# Interface mutations in a minibinder against an SCP2 domain-containing protein

Target, an SCP2 domain-containing protein from Rhabditomorpha: MTFKSDVVFDEIKERINTEKELAKKVSTAFRITVTASDGTVKKWTVDTKSDPAYVGDEDREVEVEINIKDEDFMKIAQGKMKPDQAFMQGKMKLKGNITKAMKLKTILDPSMLKSKL

Starting minibinder, 86 residues: SEAALEAEIERNVDEALRLVRHYLARTKSEEHKEAARDVISFFSLFKAYFRAQAVDQKRHHLEVAKLAIKYMKARTAADAAAGELN

The two are predicted to dock like this:
């Protein structure tokens, strides 16, 4: 299974488990569904509210659902596209608590992820 | 019509912005102030760009604006009941 975004989620997992202040700052449970170019989907739970924080495929209750193509998610993580731009252009779909959805920018900050991309 | 949809989007985005700005002015929480500013920035860009989008995306934009109104009303009511607003 070749999802380009796997490395991004692995880095998020590492950061929220080693930097306690990051999880507290984000404090949101996301369901992020990425769609690869062949149409296959992968669902990630990014739960920064729990202790310990969780990143994986476990089906937990979430506050925010995000749907996006794998390639577009990578562009956001690389700083080539802003999350707000992706939403406005129809590349990212949001459902749930819009005020908590803003925390996506914090976990996808390219300055925090660029060493792995 | 698409013009009617655009008018509805603008109306709902303006209401969402009004509610968030009102909440920002009243909340005692620095964390909530920061979140409110982020939402204001988001909807300001939204208002600037939504007309160029396809109809299906405009409908999604309207849905998001309506959700923001719902969540802001509920948050404001809850904080008022808890004595957490000025």
């Amino acid at each position: 299974m070749t999802f380009k975004s796997d490395v991004v989620f692995d880095e998020i997992k590492e950061r929220i488990n080693t930097e306690k202040e990051l999880a507290k700052k984000v404090s949101t449970a996301f369901r992020i569904t990425v769609t690869a170019s062949d149409g296959t989907v992968k669902k990630w739970t990014v739960d920064t509210k729990s202790d310990p924080a969780y990143v994986g495929d476990e089906d937990r209750e979430v506050e925010v659902e995000i749907n996006i193509k794998d390639e577009d998610f990578m562009k956001i993580a690389q700083g080539k596209m802003k999350p707000d731009q992706a939403f406005m252009q129809g590349k990212m779909k949001l459902k749930g608590n819009i005020t908590k959805a803003m925390k996506l920018k914090t976990i996808l900050d390219p300055s925090m992820l660029k060493s792995k991309l | 019509s698409e013009a009617a949809l655009e008018a509805e989007i603008e109306r709902n985005v303006d209401e969402a912005l009004r509610l968030v700005r009102h909440y920002l002015a009243r909340t005692k929480s620095e964390e909530h102030k920061e979140a409110a500013r982020d939402v204001i920035s988001f909807f300001s860009l939204f208002k600037a760009y939504f007309r160029a989008q396809a109809v299906d995306q405009k409908r999604h934009h309207l849905e998001v604006a309506k959700l923001a109104i719902k969540y802001m009303k509920a948050r404001t009511a809850a904080d008022a009941a808890a004595g957490e607003l000025n």

The site centred on a hydrophobic patch formed by target Phe87, Met88, Ile98 and Met102, bordered by Asp84, Thr99, a strand carrying Lys93 and Leu94, and a loop carrying Gly96 and Asn97. The binder covered it mainly with helices 2 and 3.

All structures and effects on binding were computed rather than measured. Each variant carried one binder mutation and was compared with the template, the best design up to that point.

## 1. Gln53 to Lys

For the Gln53 to Lys variant, predicted affinity declined. In a binder loop, Gln53 had rested against target Met88 and hydrogen-bonded to its backbone. The lysine could not be placed reliably, so the structural cause remained uncertain.

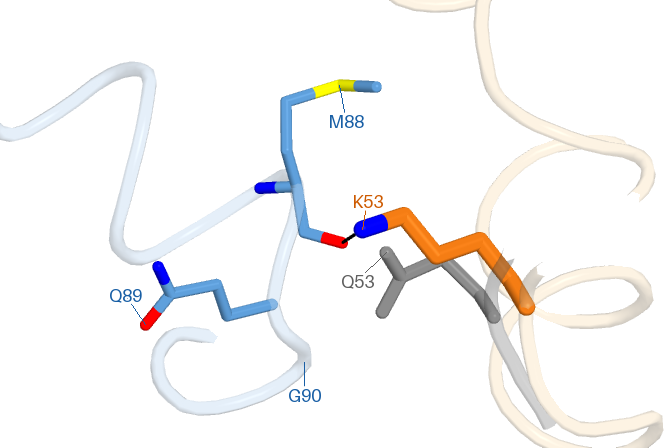
Gln53 to Lys, with the old side chain in gray, the new one in orange and target Met88, Gln89 and Gly90 in blue. The close-ups each come from a single predicted structure, whose polar contacts are dashed; the text counts only contacts that most of the models share.

## 2. Gln53 to Arg

The Gln53 to Arg variant showed essentially unchanged predicted binding and was not retained. Arginine only grazed target Met88 and Gln89, and binder Gln57 lost its hydrogen bond to target Lys93. This tolerance suggested that positive charge alone did not explain the lysine result.

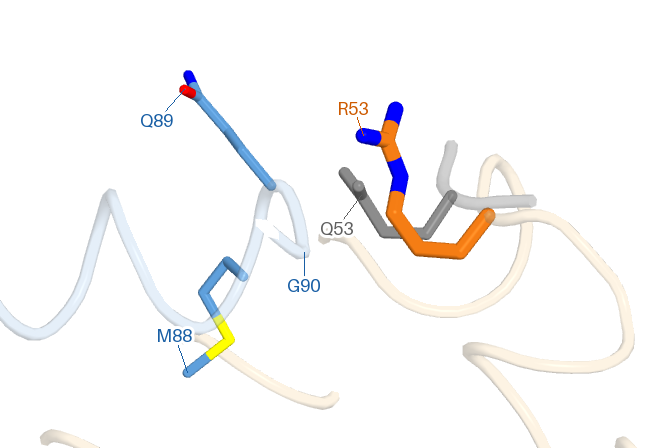
Gln53 to Arg, with target Met88, Gln89 and Gly90.

## 3. Ala68 to Leu

The model suggested that Ala68 to Leu left affinity far lower than before. Ala68, in helix 3, had sat against target Ile98, whereas leucine had no well-defined position. The space probably accommodated little more than a methyl group.

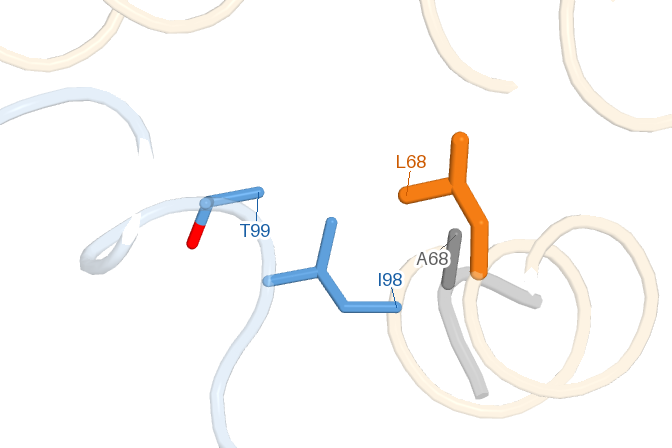
Ala68 to Leu, with target Ile98 and Thr99.

## 4. Val39 to Leu

The Val39 to Leu variant was predicted to be a better binder than the template and replaced it. In helix 2, leucine kept valine's contact with target Thr99 and also reached Met102, plausibly because it extended farther into the hydrophobic patch. Binder Leu67 and Met72 gained contacts with target Ile98 and Thr99, respectively, while binder Phe42 lost contact with target Ile98.

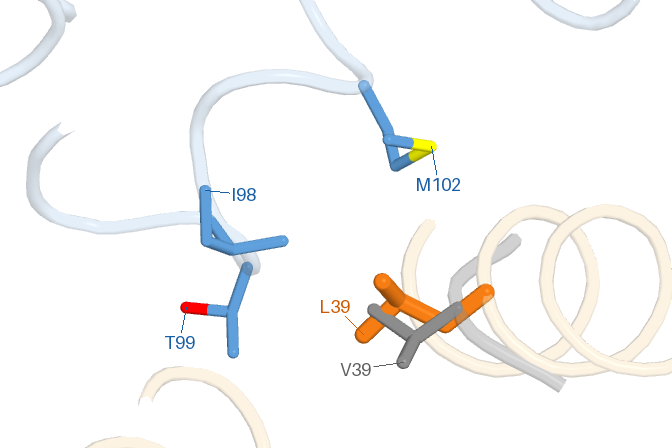
Val39 to Leu, with target Ile98, Thr99 and Met102.

## 5. Glu31 to Lys

For the Glu31 to Lys variant, computed affinity fell. Glu31, in helix 2, had formed a salt bridge with target Lys103; lysine merely brushed target Lys24, Lys25 and Ser27. Reversing the charge removed an attraction and probably introduced repulsion at this lysine-rich edge.

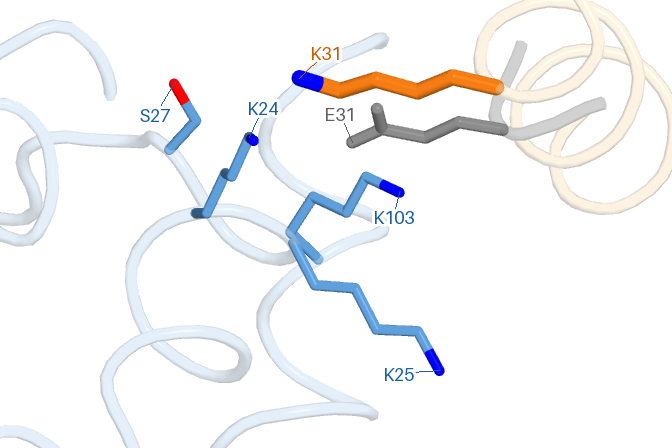
Glu31 to Lys, with target Lys24, Lys25, Ser27 and Lys103.

## 6. Ala35 to Asp

The Ala35 to Asp variant showed better predicted binding and became the template. Alanine, in helix 2, had made no persistent target contact, whereas aspartate formed a salt bridge with target Lys103, the likely source of the gain. Binder Arg75 also acquired a hydrogen bond to target Thr99.

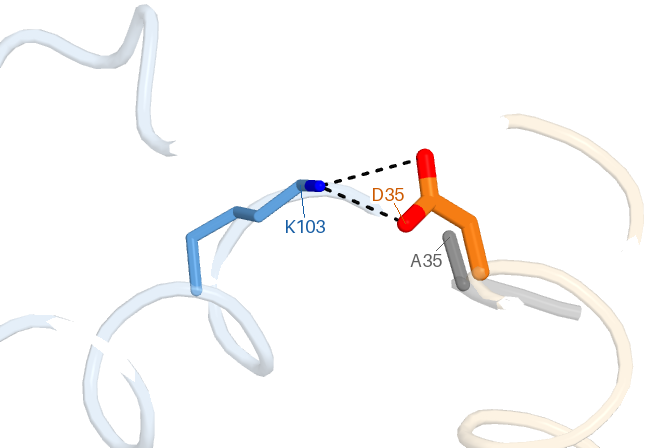
Ala35 to Asp, with target Lys103.

## 7. Tyr71 to Leu

In the model, Tyr71 to Leu left affinity much lower. The helix 3 tyrosine had lain against target Gly96 and Asn97, while leucine touched Asn97 and Thr99. A flat ring may have fitted the glycine backbone better. Despite gains at target Met88, the links from binder Glu31 to target Lys103 and from binder Arg75 to target Thr99 disappeared.

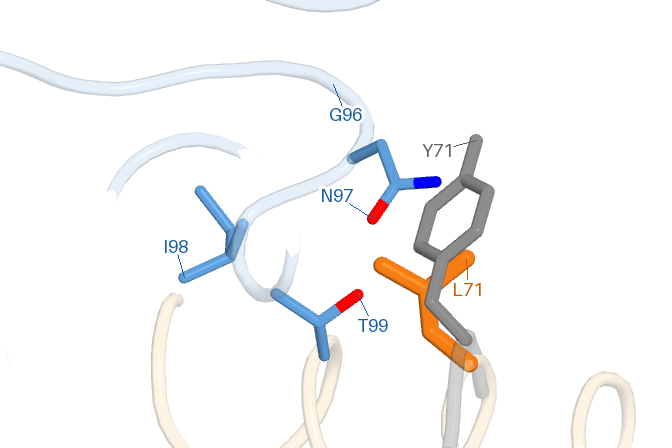
Tyr71 to Leu, with target Gly96, Asn97, Ile98 and Thr99.

## 8. Leu39 to Phe

The Leu39 to Phe variant was computed to be a worse binder than the template. Phenylalanine still touched target Thr99 but no longer Met102, and binder His60 lost contact with target Phe87. Leucine appeared to offer the reach that valine lacked without the rigid bulk of a ring.

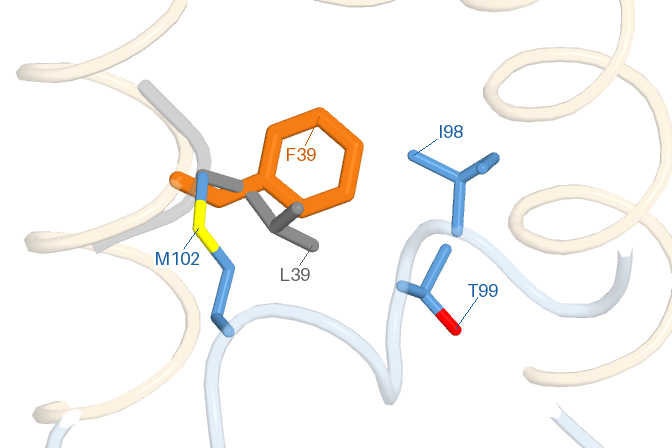
Leu39 to Phe, with target Ile98, Thr99 and Met102.

## 9. Tyr49 to Gln

For the Tyr49 to Gln variant, predicted affinity improved, and the mutation was carried forward. Tyrosine, in helix 2, had lacked a stable target contact, and glutamine only skimmed target Gln85 and Met88. Binder His61 gained a hydrogen bond to the backbone of target Met88, but glutamine's own contacts did not explain the improvement.

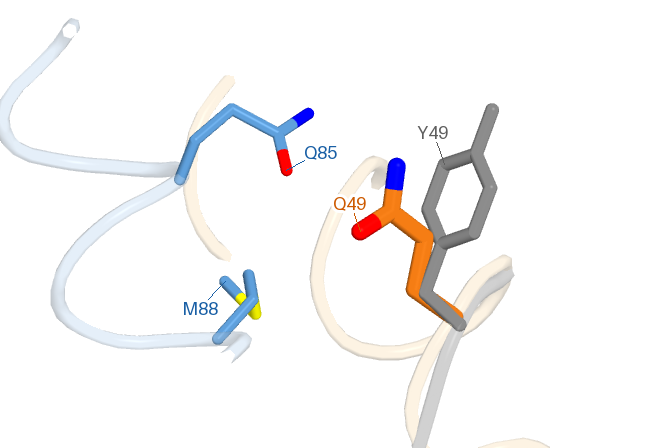
Tyr49 to Gln, with target Gln85 and Met88.

## 10. Asp35 to Gln

The Asp35 to Gln variant showed poorer modelled binding. The neutral amide stayed against target Lys103 but could not form the salt bridge, and binder Phe42 lost contact with target Met88. Together with the alanine comparison, this suggested that position 35 contributed through its charge.

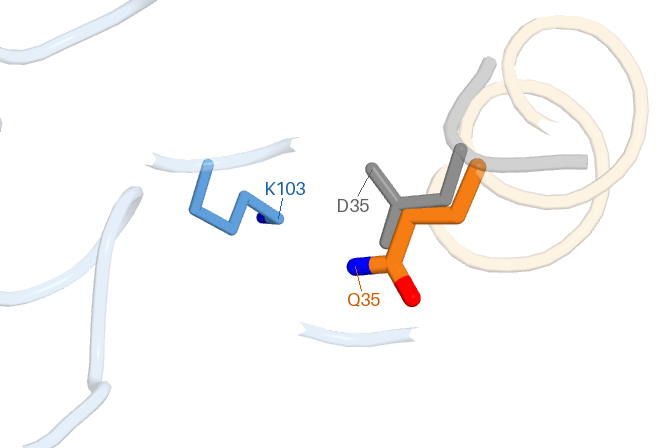
Asp35 to Gln, with target Lys103.

## 11. Tyr71 to Lys

The model indicated that Tyr71 to Lys left affinity far below that of the template. Lysine kept the contact with target Asn97 but not Gly96, and nearby packing shifted, with binder Met72 leaving target Thr99. Both replacements of Tyr71 thus lost its glycine contact, consistent with a preference for a broad aromatic face.

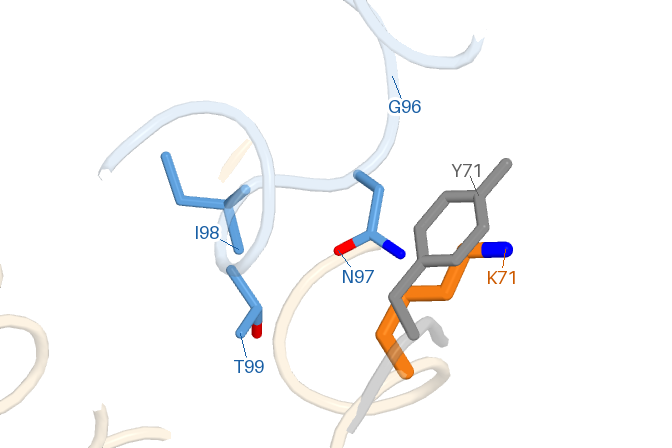
Tyr71 to Lys, with target Gly96, Asn97, Ile98 and Thr99.

## 12. His61 to Ile

The His61 to Ile variant was predicted to bind the target better than the template and took its place. In helix 3, isoleucine preserved the packing against target Phe87 and Met88 but gave up the hydrogen bond to the latter's backbone. Binder Phe42 also lost contact with that methionine. A nonpolar side chain apparently suited this hydrophobic surface enough to outweigh both losses.

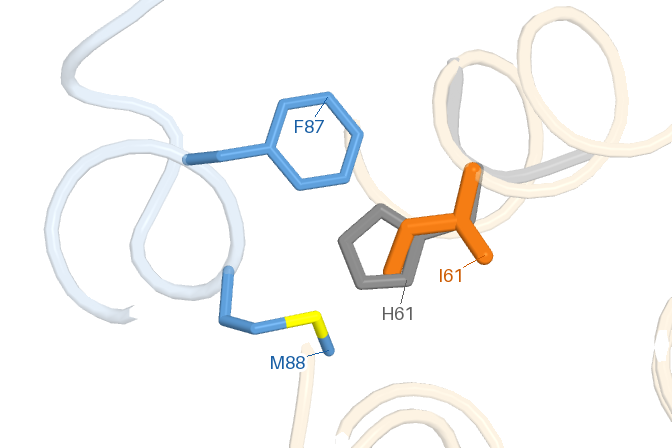
His61 to Ile, with target Phe87 and Met88.

## 13. Gln57 to Thr

For the Gln57 to Thr variant, predicted affinity held roughly steady, and the template was kept. The shorter threonine, in helix 3, still touched target Gly90 but lacked the hydrogen bonds to target Lys93 and the Phe87 backbone. Those bonds may have contributed little, or a new contact between binder Phe43 and target Ile98 may have compensated.

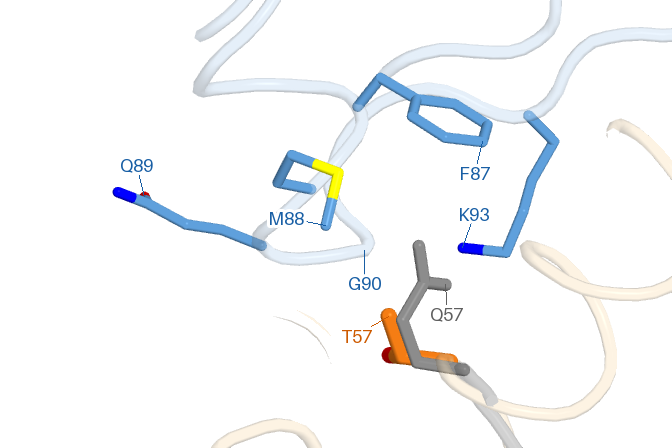
Gln57 to Thr, with target Phe87, Met88, Gln89, Gly90 and Lys93.

## 14. Phe46 to Leu

The Phe46 to Leu variant showed about the same computed binding and was not adopted. Like phenylalanine, leucine reached from helix 2 to target Phe87 and Met88, suggesting that a hydrophobic side chain sufficed without a ring. Target Met88 gained contact with binder Gln49 and lost it with binder Ile61.

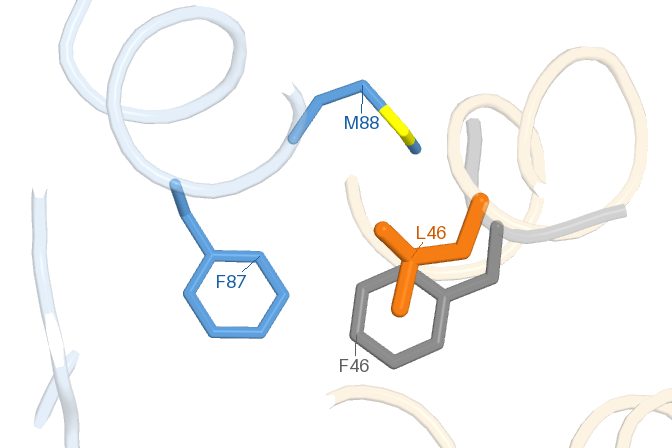
Phe46 to Leu, with target Phe87 and Met88.

## 15. Val64 to Tyr

According to the model, Val64 to Tyr left affinity far lower. Valine, in helix 3, had nestled against target Phe87 and Ile98. Tyrosine exchanged the former for target Leu94 and hydrogen-bonded to its backbone, while binder Gln57 and His60 lost their hydrogen bonds to that strand. The large ring probably displaced its neighbours.

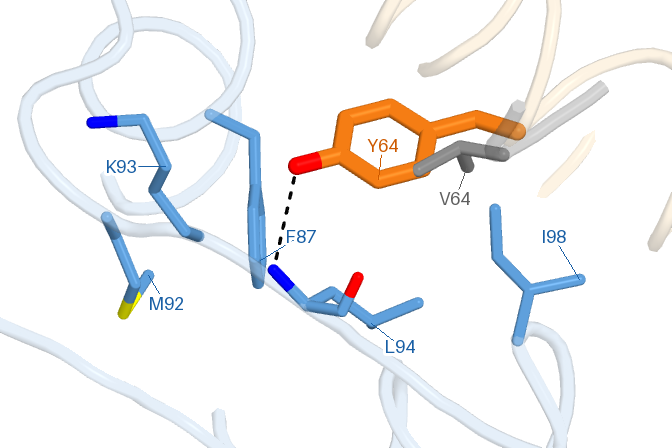
Val64 to Tyr, with target Phe87, Met92, Lys93, Leu94 and Ile98.

## 16. Phe50 to Arg

The Phe50 to Arg variant was predicted to be a much worse binder than the template. Phe50, in helix 2, had only lightly touched target Met88, and arginine made no lasting contact. New polar links appeared elsewhere, but binder Glu31, Leu39 and Phe46 lost interactions with target Lys103, Thr99 and Phe87, respectively. Phe50 may therefore have helped to seat the helix.

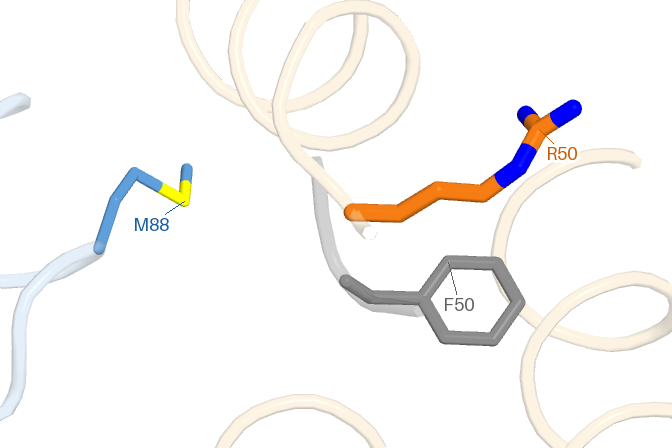
Phe50 to Arg, with target Met88.

## 17. Leu45 to Trp

For the Leu45 to Trp variant, modelled affinity declined sharply. In helix 2, tryptophan retained leucine's contacts with target Asp84 and Met88 and added Gln85. The contacts did not account for the decline, although a bulky indole may have fitted this partly polar rim poorly.

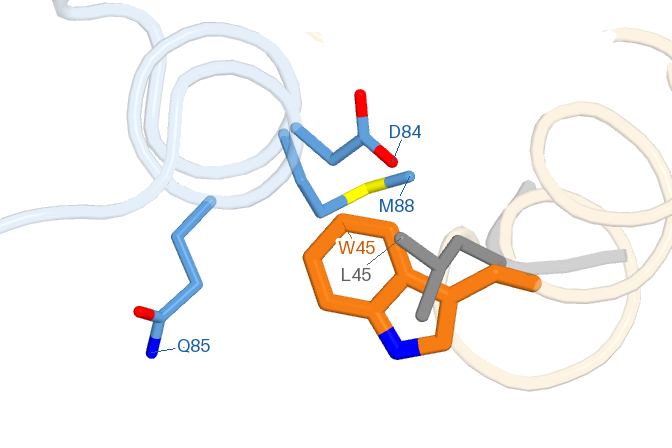
Leu45 to Trp, with target Asp84, Gln85 and Met88.

## 18. Gln49 to His

The Gln49 to His variant showed far poorer predicted binding. Histidine settled against target Met88, replacing glutamine's glancing contacts with target Gln85 and Met88, which offered no clear explanation. Since tyrosine had also fared worse than glutamine, a flexible polar side chain may have suited this position better than a ring.

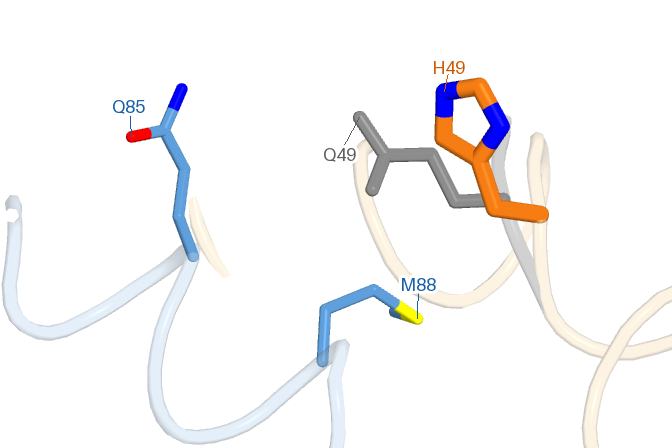
Gln49 to His, with target Gln85 and Met88.

## 19. Ala68 to Trp

The model suggested that Ala68 to Trp left affinity greatly reduced. Tryptophan lay against target Thr99 and Met102 instead of Ile98. Binder Leu39 lost contact with target Thr99, and binder Gln57 and His60 lost interactions with target Lys93. As with leucine, the side chain was probably too large for this close approach.

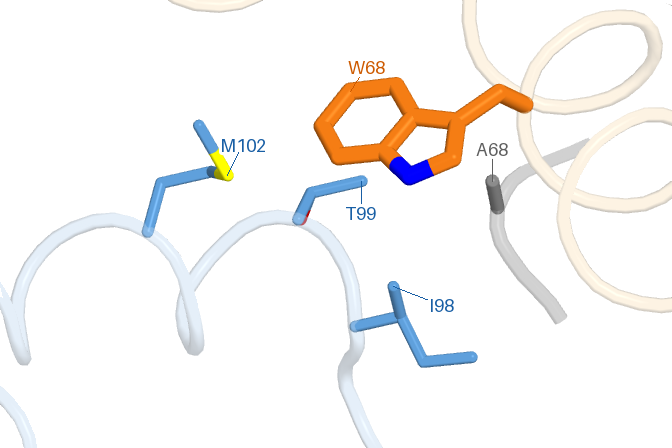
Ala68 to Trp, with target Ile98, Thr99 and Met102.

## Final design and preferences of the site

The best design was variant 12, which combined Val39 to Leu, Ala35 to Asp, Tyr49 to Gln and His61 to Ile. It was predicted to bind far better than the starting minibinder, and its interface was modelled with confidence.

Final sequence: SEAALEAEIERNVDEALRLVRHYLARTKSEEHKEDARDLISFFSLFKAQFRAQAVDQKRHILEVAKLAIKYMKARTAADAAAGELN

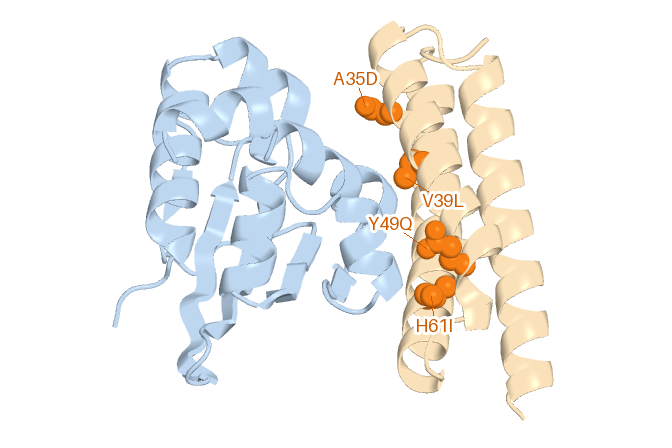
The final complex, with the target in pale blue, the binder in pale orange and the side chains that differ from the start as orange spheres.

The predictions favored closely fitted hydrophobic coverage of target Phe87, Met88, Ile98 and Met102, supplied by binder Leu39, Phe42, Leu45, Phe46, Ile61, Val64, Leu67 and Ala68. Around this core, they favored acidic residues at binder positions 31 and 35 facing target Lys103, tyrosine at 71 over the target's Gly96 loop, glutamine at 49 and phenylalanine at 50. Binder Gln57 and His60 hydrogen-bonded to the target strand, although threonine was tolerated at 57, as were leucine at 46 and arginine at 53.

The predictions disfavored lysine at binder positions 31 and 53, arginine at 50, a neutral residue at 35, a ring at 49 and loss of the ring at 71. They also weighed against excess bulk at the interface, preferring leucine to an aromatic residue at 39 and 45, valine to tyrosine at 64, and alanine to either larger residue at 68.